# Substitutions in a minibinder against Hcp

The target is Hcp, the type VI secretion system tube protein of *Methylocystis* sp.: MALDIFLKLGDIKGESTDAGHGGEIDVLSWDWGVEQGVAAIAGGGGGTAGKPKLRNLRFAHHIDAASPFLMQACASGKHPKDAVMTVRRPGAQGIDVIAVRLSGVTVASVNAEVNGANGELFETVTLSFSKINFDYTPTTKEGDAGAPLPFAFSV

The starting design is a 73-residue helical minibinder: SEEEELREFRFRVRMTFYITFKELKKKKPGLDPSSPEFYSEFLAEAKKRLSPKIREMPGFEEFFDEQMRIAVS

Backbone model:
């Protein structure tokens, strides 16, 4: 089952025609992660569980109206302040399964590409940030939205 | 590194799945996504969007099949 994925990135406008996410960026793929450097434990200091390493949020989208502004933000250092990515399960109510909110956002990289197999144009973008809020909303047996389960971390 | 290559491979396959699903639904809006016909067409279209380099990567078939199971569940 495919999901609907939207990114609101400061004032940068994409081409989404979704009723609830009009003008946002339609996202094709994304990933993010957090890692703890447990190898530092070999130094014997109670697992010098220092600061975790938070990956940049990476996403792909079709090249659209947002692309020149993403390129400009990356090249000039004039960055959006915040971002909200919404992952929605298709269906009558459009339940948001994941909501990711980023603060202190920097456009760290923009790579425009063509899919050599079919000529489709897309762009891969990475966002760094100073704070992340990640909400996961489970689905009940009846298919309704359960209570959100949050994660939050400031870099 | 091998982990970075796997991450890139998975990212590209997920992107391909998303595009292929959306385009097939647009092209054939009456075709039931849970039907064997949809699965067959989705598979064919998704493989067309993947370069030979990606289709030939170790673990491609296993990962692709896993993603197919998730997409149709």
């Amino acid at each position: 089952m495919a999901l609907d994925i939207f990114l609101k990135l400061g004032d940068i406008k994409g081409e989404s025609t979704d009723a609830g996410h009009g003008g946002e960026i339609d996202v094709l793929s994304w990933d993010w992660g957090v890692e703890q450097g447990v190898a530092a434990i070999a130094g014997g200091g109670g697992g010098t569980a220092g600061k975790p390493k938070l990956r940049n949020l990476r996403f792909a989208h079709h090249i659209d109206a947002a692309s020149p502004f993403l390129m400009q933000a990356c090249a000039s250092g004039k960055h959006p302040k915040d971002a909200v990515m919404t992952v929605r399960r298709p269906g009558a109510q459009g339940i948001d399964v994941i909501a990711v909110r980023l603060s202190g956002v920097t456009v760290a990289s923009v790579n425009a590409e063509v899919n050599g197999a079919n000529g489709e144009l897309f762009e891969t973008v990475t966002l760094s940030f100073s704070k992340i809020n990640f909400d996961y909303t489970p689905t009940t047996k009846e298919g309704d939205a359960g209570a959100p389960l949050p994660f939050a971390f400031s870099v | 590194s091998e982990e970075e290559e796997l991450r890139e491979f998975r990212f590209r396959v997920r992107m391909t799945f998303y595009i292929t699903f959306k385009e097939l639904k647009k092209k054939k809006p009456g075709l039931d996504p849970s039907s064997p016909e949809f699965y067959s067409e989705f598979l064919a279209e998704a493989k067309k969007r993947l370069s030979p380099k990606i289709r030939e990567m170790p673990g491609f078939e296993e990962f692709f099949d896993e993603q197919m199971r998730i997409a149709v569940s």

The site lies mainly on the target's β-strands, where Leu28, Ala60 and Phe122 offer nonpolar surface among charged residues such as Asp31, Arg58, Glu113 and Glu120. Binder helix 1 lies across these strands, helix 2 reaches target Glu120, and helix 4 meets the target's N-terminus. All structures and binding outcomes here are computed rather than measured.

## Design 1: p.Phe11Leu and p.Tyr18His

The p.Phe11Leu/p.Tyr18His variant shows essentially unchanged predicted binding. In helix 1, Leu11 keeps the backbone hydrogen bond with target Ser29 and most of the ring's packing, though not against target Asp31 or Phe59. His18 rests on target Leu28 as tyrosine does. Neither substitution is kept.

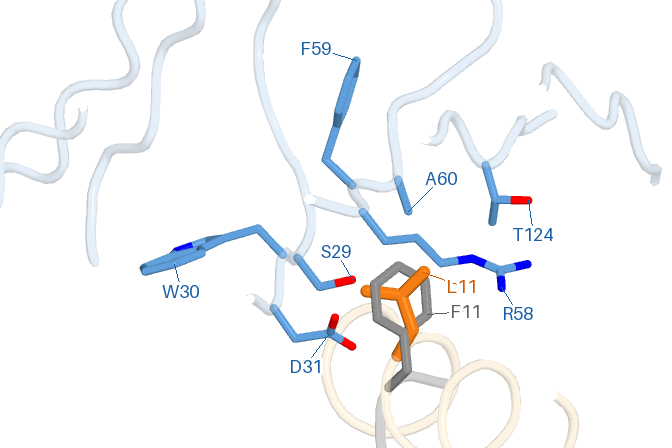
The p.Phe11Leu site, with the old side chain gray, the new one orange, and target residues including Trp30, Arg58 and Phe59 blue. Dashes in these pictures mark polar contacts in a single prediction; the text goes by what most predictions agree on, which may be fewer bonds.

## Design 2: p.Arg12Met, p.Phe21Thr and p.Arg49Pro

The predicted effect of these substitutions on binding, judged against the best design so far, is a reduction. The variant cannot be placed reliably on the target, so explanations rest on the old contacts. It probably forfeits the arginines' salt bridges to target Glu113 and Glu120 and the packing of Phe21 against target Ala2. Proline may also distort helix 2.

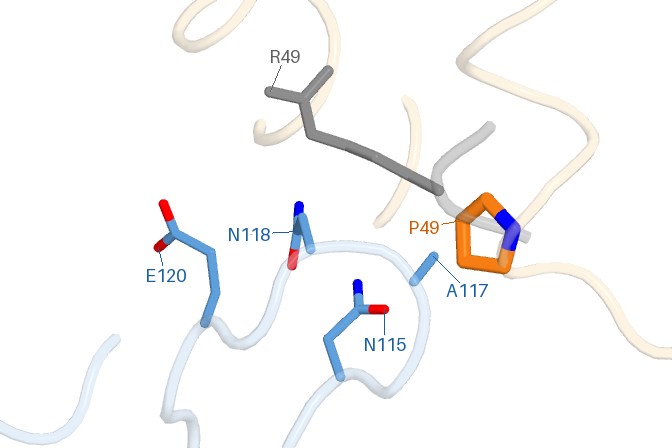
The p.Arg49Pro site, with target Asn115 and Glu120.

## Design 3: p.Glu8Trp and p.Met15Asn

Following these substitutions, the modelled complex shows severely impaired binding and no dependable arrangement. Tryptophan cannot reproduce the salt bridge from Glu8 to target Arg58, and asparagine may be too short to cover target Leu28, Ala60 and Phe122 as Met15 does.

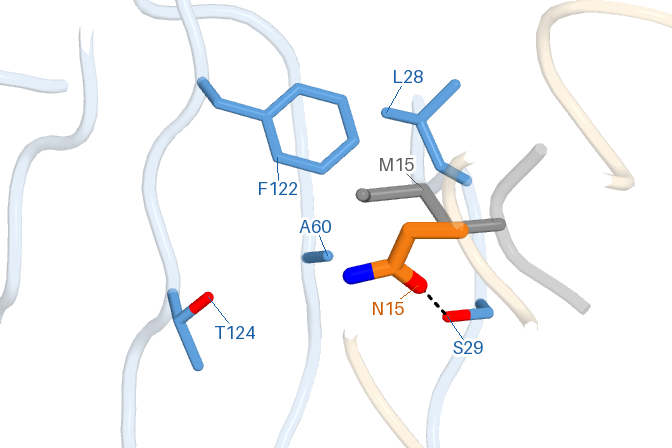
The p.Met15Asn site, with target Leu28, Ala60 and Phe122.

## Design 4: p.Glu8Gln, p.Arg12Ala and p.Arg49Gln

This variant's predicted grip on the target is far looser than before. Its placement is uncertain, but it removes the charges that pair with target Arg58, Glu113 and Glu120, suggesting that these salt bridges matter collectively.

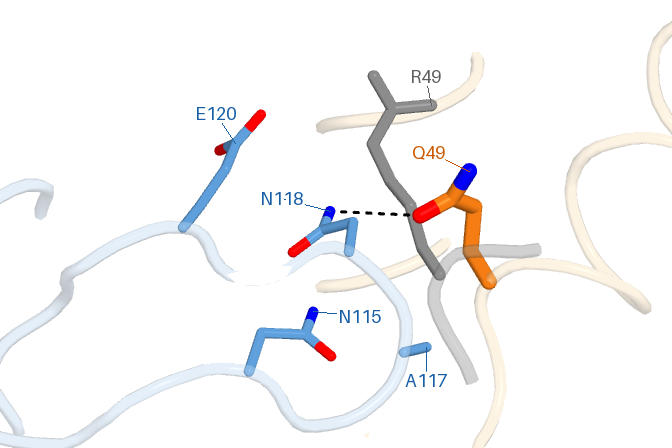
The p.Arg49Gln site, with target Asn115 and Glu120.

## Design 5: p.Lys22His and p.Ala71Glu

Modelling suggests that, upon these substitutions, the binder roughly retains its affinity. It loses the Lys22 salt bridge to target Asp4, the Ala71 backbone hydrogen bond to target Met1 and, elsewhere, the Arg14 salt bridge to target Asp31. These contacts appear dispensable here, but with no gain the starting design stays.

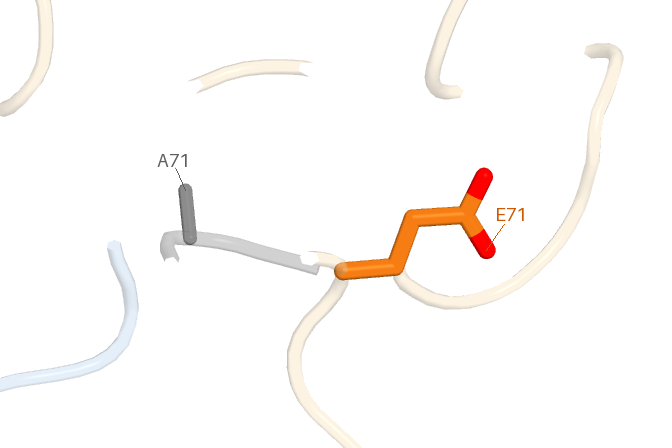
The p.Ala71Glu site, with the old binder superimposed on the new placement.

## Design 6: p.Glu8Gln and p.Lys22Glu

After these substitutions, predicted affinity is much lower and the binding geometry is unresolved. Design 5 tolerates losing Lys22, so likelier causes are the missing Glu8 salt bridge to target Arg58, repulsion between Glu22 and target Asp4, or both.

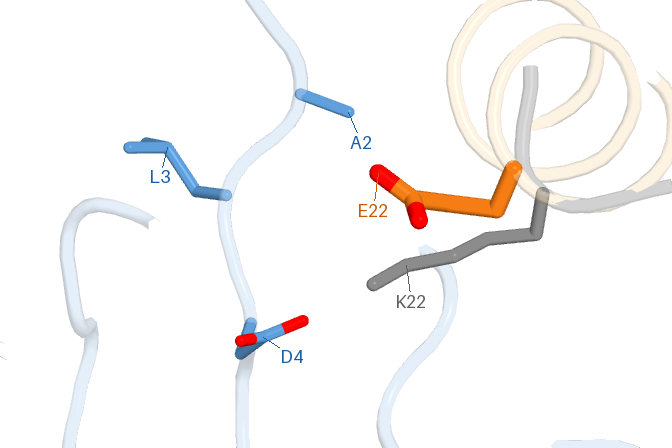
The p.Lys22Glu variant superimposed on the earlier placement, with target Ala2, Leu3 and Asp4.

## Design 7: p.Arg7Gln and p.Tyr18Phe

The p.Arg7Gln/p.Tyr18Phe variant shows poorer predicted binding, with no trustworthy model of its contacts. Binder Arg7 sits near the like charges of target Arg55 and Arg58, but its salt bridge to target Asp31 may outweigh that repulsion. Removing the hydroxyl of Tyr18, which lies against target Leu28, could also contribute.

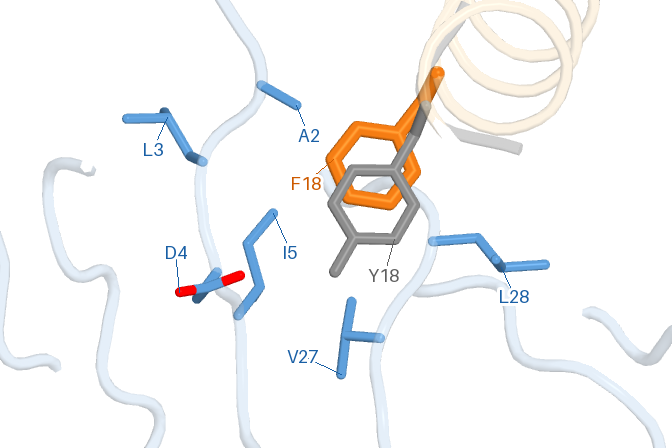
The p.Tyr18Phe site, with target Ile5, Val27 and Leu28.

## Design 8: p.Arg12Gln, p.Arg14Tyr and p.Met15Glu

The computed effect of these substitutions on binding is a large reduction, and no clear binding mode emerges. The arginines that pair with target Glu113 and Asp31 are gone, while Glu15 would put a carboxylate against the nonpolar patch around target Phe122, where shedding water is probably costly.

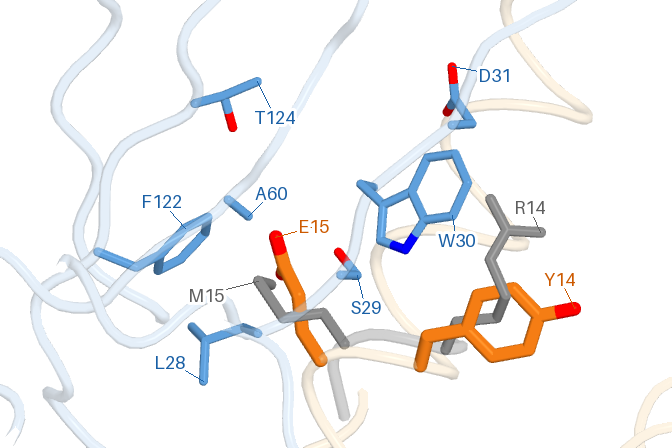
The p.Met15Glu and p.Arg14Tyr sites, with target Leu28, Asp31 and Phe122.

## Design 9: p.Arg7Pro, p.Tyr18Glu and p.Arg49Glu

Following these substitutions, the complex shows greatly impaired predicted binding, and its structure is uncertain. Glu49 would face target Glu120, turning attraction into repulsion. Pro7 gives up the salt bridge to target Asp31 and may bend helix 1, and Glu18 brings charge beside target Leu28.

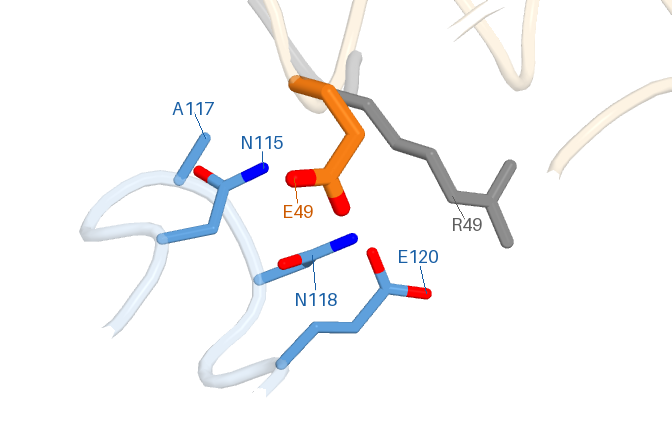
The p.Arg49Glu variant superimposed on the earlier placement, with target Asn115 and Glu120.

## Design 10: p.Phe11Leu and p.Arg14Asp

This variant's grip is expected to be far looser than before. Its contacts cannot be assigned, but Leu11 is tolerated in design 1, so suspicion falls on Asp14, which could repel target Asp31.

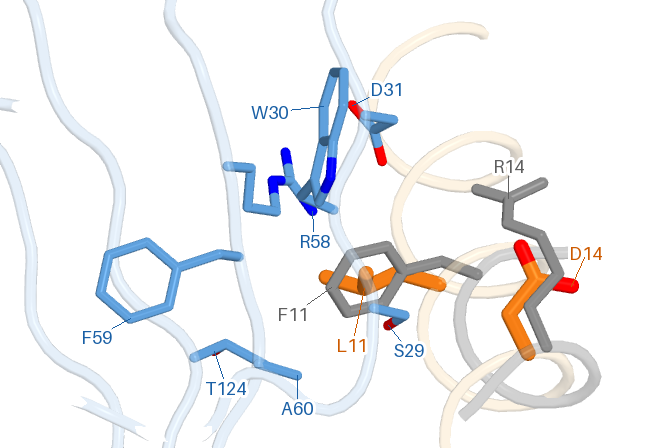
The p.Phe11Leu and p.Arg14Asp sites, with target Trp30, Asp31 and Arg58.

## Design 11: p.Phe11Ile, p.Ala71Glu and p.Ser73Ala

Modelling suggests that, upon these substitutions, the binder loses much of its affinity, along with any well-defined position. Glu71 is tolerated in design 5, and Ser73 only grazes target Met1, making Ile11 the likeliest cause. Unlike leucine, isoleucine branches at its β-carbon, which may fit poorly between helix and sheet.

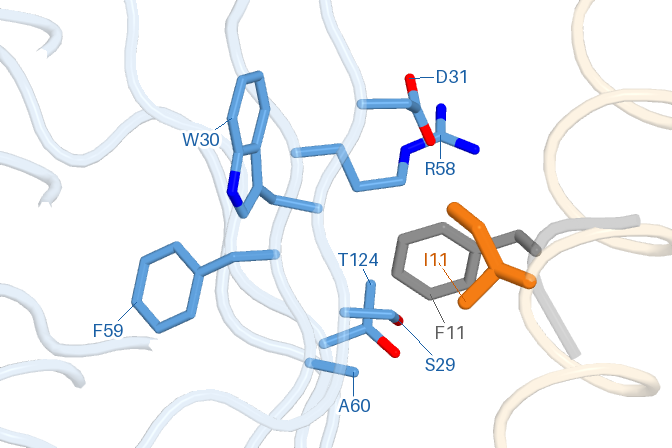
The p.Phe11Ile site, with target Ser29, Trp30 and Ala60.

## Design 12: p.Met15Asn and p.Arg49His

After these substitutions, computed affinity is much lower, and the new contacts are unknown. Asn15 again may fall short of the patch around target Phe122. Histidine, shorter than arginine and mostly neutral, is probably a poor partner for target Glu120.

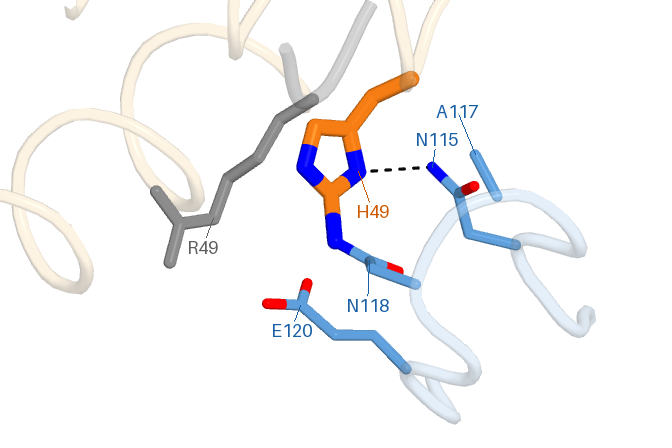
The p.Arg49His site, with target Asn115 and Glu120.

## Design 13: p.Tyr18Asn and p.Lys26Arg

The p.Tyr18Asn/p.Lys26Arg variant shows better predicted binding. Where Tyr18 simply leans on target Leu28, Asn18 forms a hydrogen bond to that residue's backbone, a role well suited to a small amide. Arg26, like the lysine it replaces, makes no lasting target contact, so the hydrogen bond is the likelier explanation, although it is not tested alone. Both substitutions are carried forward.

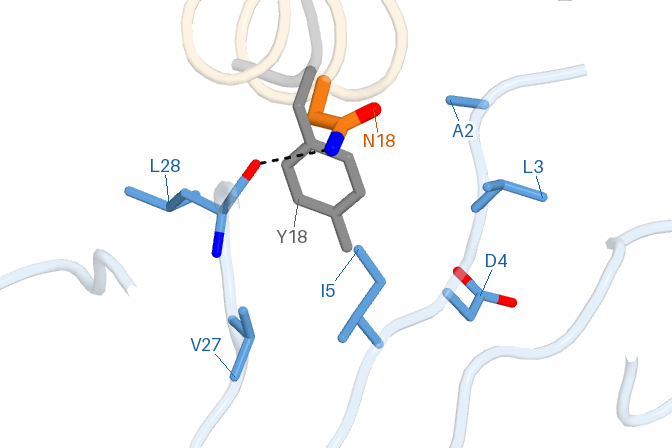
The p.Tyr18Asn site, with target Ile5, Val27 and Leu28.

## Design 14: p.Lys28Tyr, p.Met68Phe and p.Val72Thr

The predicted effect of these substitutions, judged against design 13, is about neutral. Binder positions 28, in a loop, and 68, in helix 4, have no persistent target contact before or after, and position 72 only brushes target Met1 either way. None is kept.

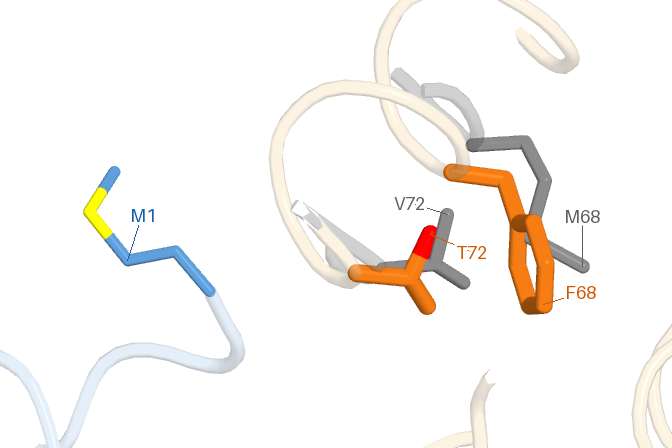
The p.Val72Thr and p.Met68Phe sites, with target Met1.

## Design 15: p.Arg14Met, p.Met15Arg and p.Ile19Thr

Following these substitutions, the modelled complex shows improved binding. Arg15 preserves methionine's packing against target Leu28 and Phe122, reaches target Ala60 and adds a salt bridge to target Glu113. A long aliphatic stem with a charged tip suits a nonpolar patch bordered by an acid.

This gain plausibly outweighs the losses. Met14 gives up the bonds to target Asp31 and the Trp30 backbone, Thr19 only skims target Leu28 and His62, and binder Arg12 leaves target Phe122. Binder Glu23 also comes near the like charge of target Glu120. All three substitutions are carried forward.

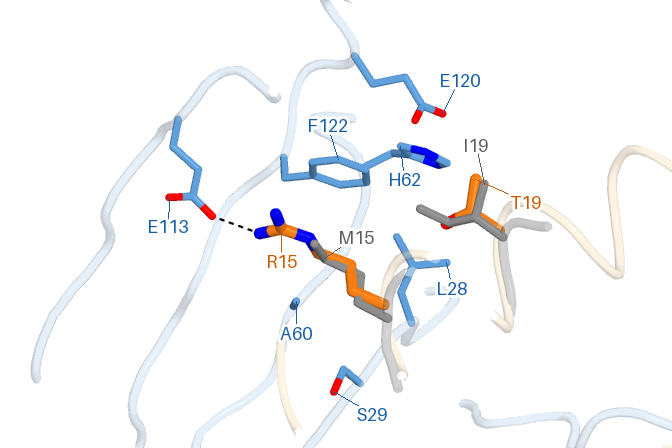
The p.Met15Arg and p.Ile19Thr sites, with target Leu28, His62, Glu113 and Phe122.

## Design 16: p.Met14Asn, p.Thr19Gln and p.Ala71Val

This variant's predicted grip is far looser than that of design 15. The contacts do not explain why. Gln19 restores packing against target Leu28 and His62, position 14 remains marginal, and binder Ile70 joins position 71 in backbone hydrogen bonding to target Met1. The substitutions are discarded.

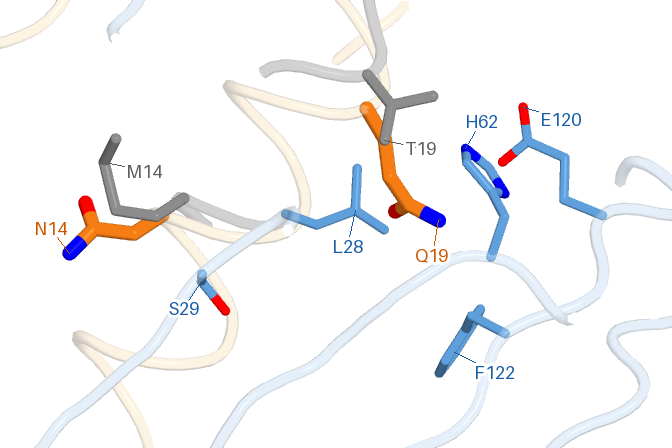
The p.Thr19Gln and p.Met14Asn sites, with target Leu28, Ser29 and His62.

## Design 17: p.Glu3Ala, p.Thr16Ala and p.Asp32Pro

Modelling suggests that, upon these substitutions, the binder gains affinity. None of the positions holds a stable target contact, although binder Glu23 no longer lies close to target Glu120. The benefit may be indirect, with the alanines stabilizing helix 1 and proline stiffening a loop. This becomes the best design so far.

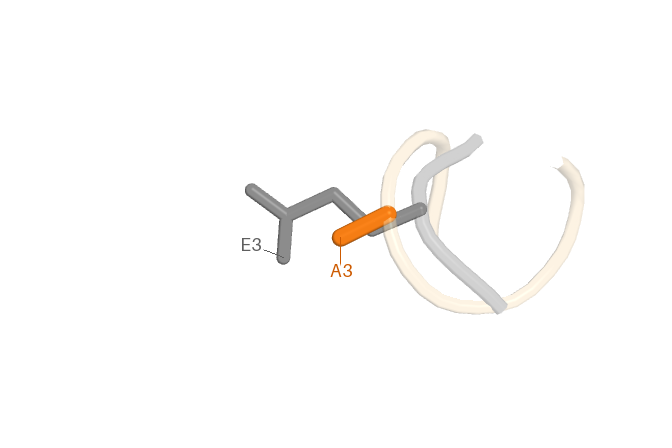
The p.Glu3Ala site, with no target residue near enough to draw.

## Design 18: p.Phe11Asp and p.Arg15Gln

After these substitutions, expected affinity is far lower than in design 17, and the binder cannot be positioned with confidence. Asp11 would replace the ring's broad packing with a small charged group near target Asp31, and neutral Gln15 cannot keep the salt bridge to target Glu113.

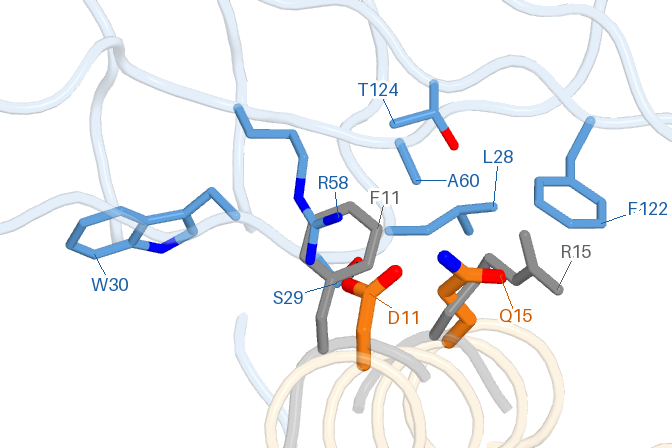
The p.Phe11Asp and p.Arg15Gln sites, with target Leu28, Trp30, Ala60 and Phe122.

## Design 19: p.Leu6Lys, p.Phe42Tyr and p.Ser73Gln

This variant shows poorer predicted binding. Gln73 loses serine's faint contact with target Met1 and Pro90. Elsewhere, the Arg12 salt bridge to target Glu113 and the Ala71 hydrogen bond to target Met1 disappear. Positions 6 and 42 do not steadily engage the target, so their more polar side chains may act by disturbing the binder's own helices.

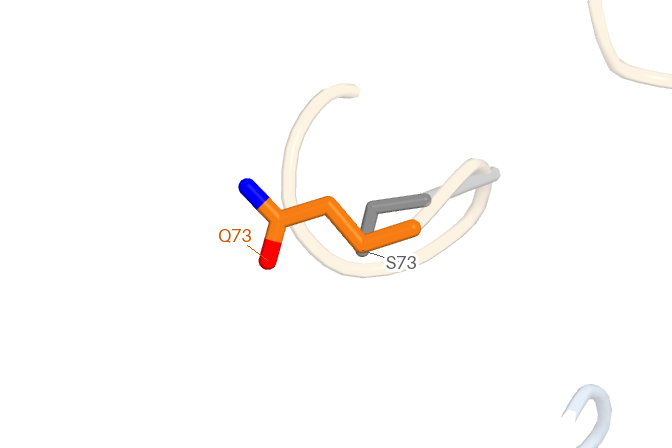
The p.Ser73Gln site, with no target residue near enough to draw.

## The resulting design

The best design overall is design 17, which accumulates the substitutions of designs 13, 15 and 17 and is predicted to bind far better than the start: SEAEELREFRFRVMRAFNTTFKELKRKKPGLPPSSPEFYSEFLAEAKKRLSPKIREMPGFEEFFDEQMRIAVS

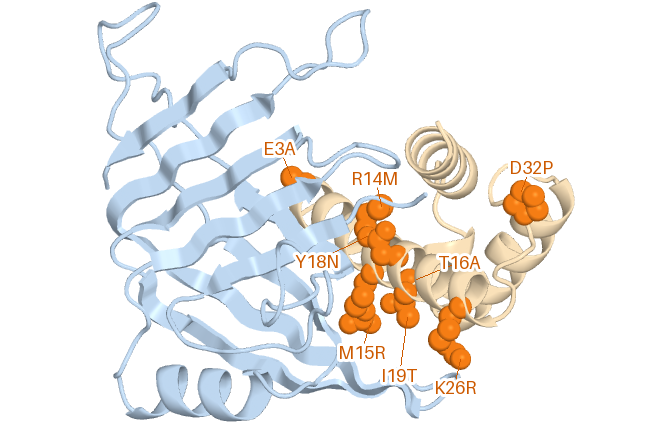
The final complex, with the target pale blue, the binder pale orange and side chains that differ from the start as orange spheres.

## What this target wants

The predictions favor a helix laid across the target's strands, with nonpolar packing at binder positions 11 and 15. Phenylalanine at 11 covers the surface around target Trp30 and Ala60, and leucine appears tolerable. Position 15 seems to need a long side chain, preferably arginine, which covers target Leu28 and Phe122 while reaching Glu113. Asparagine at 18 can bond to the backbone of target Leu28, and Phe21 rests against the target's N-terminus.

Around this center, the favored designs keep complementary charges: Arg7 for target Asp31, Glu8 for target Arg58, Arg12 for target Glu113 and Arg49 for target Glu120. The salt bridges from binder positions 14 and 22 appear optional.

The predictions disfavor acidic residues at binder positions 11, 14, 15, 18, 22 and 49, isoleucine at 11, neutral amides at 15, and proline within the contacting helices. Because every design changes several residues together, these preferences for individual positions remain inferences.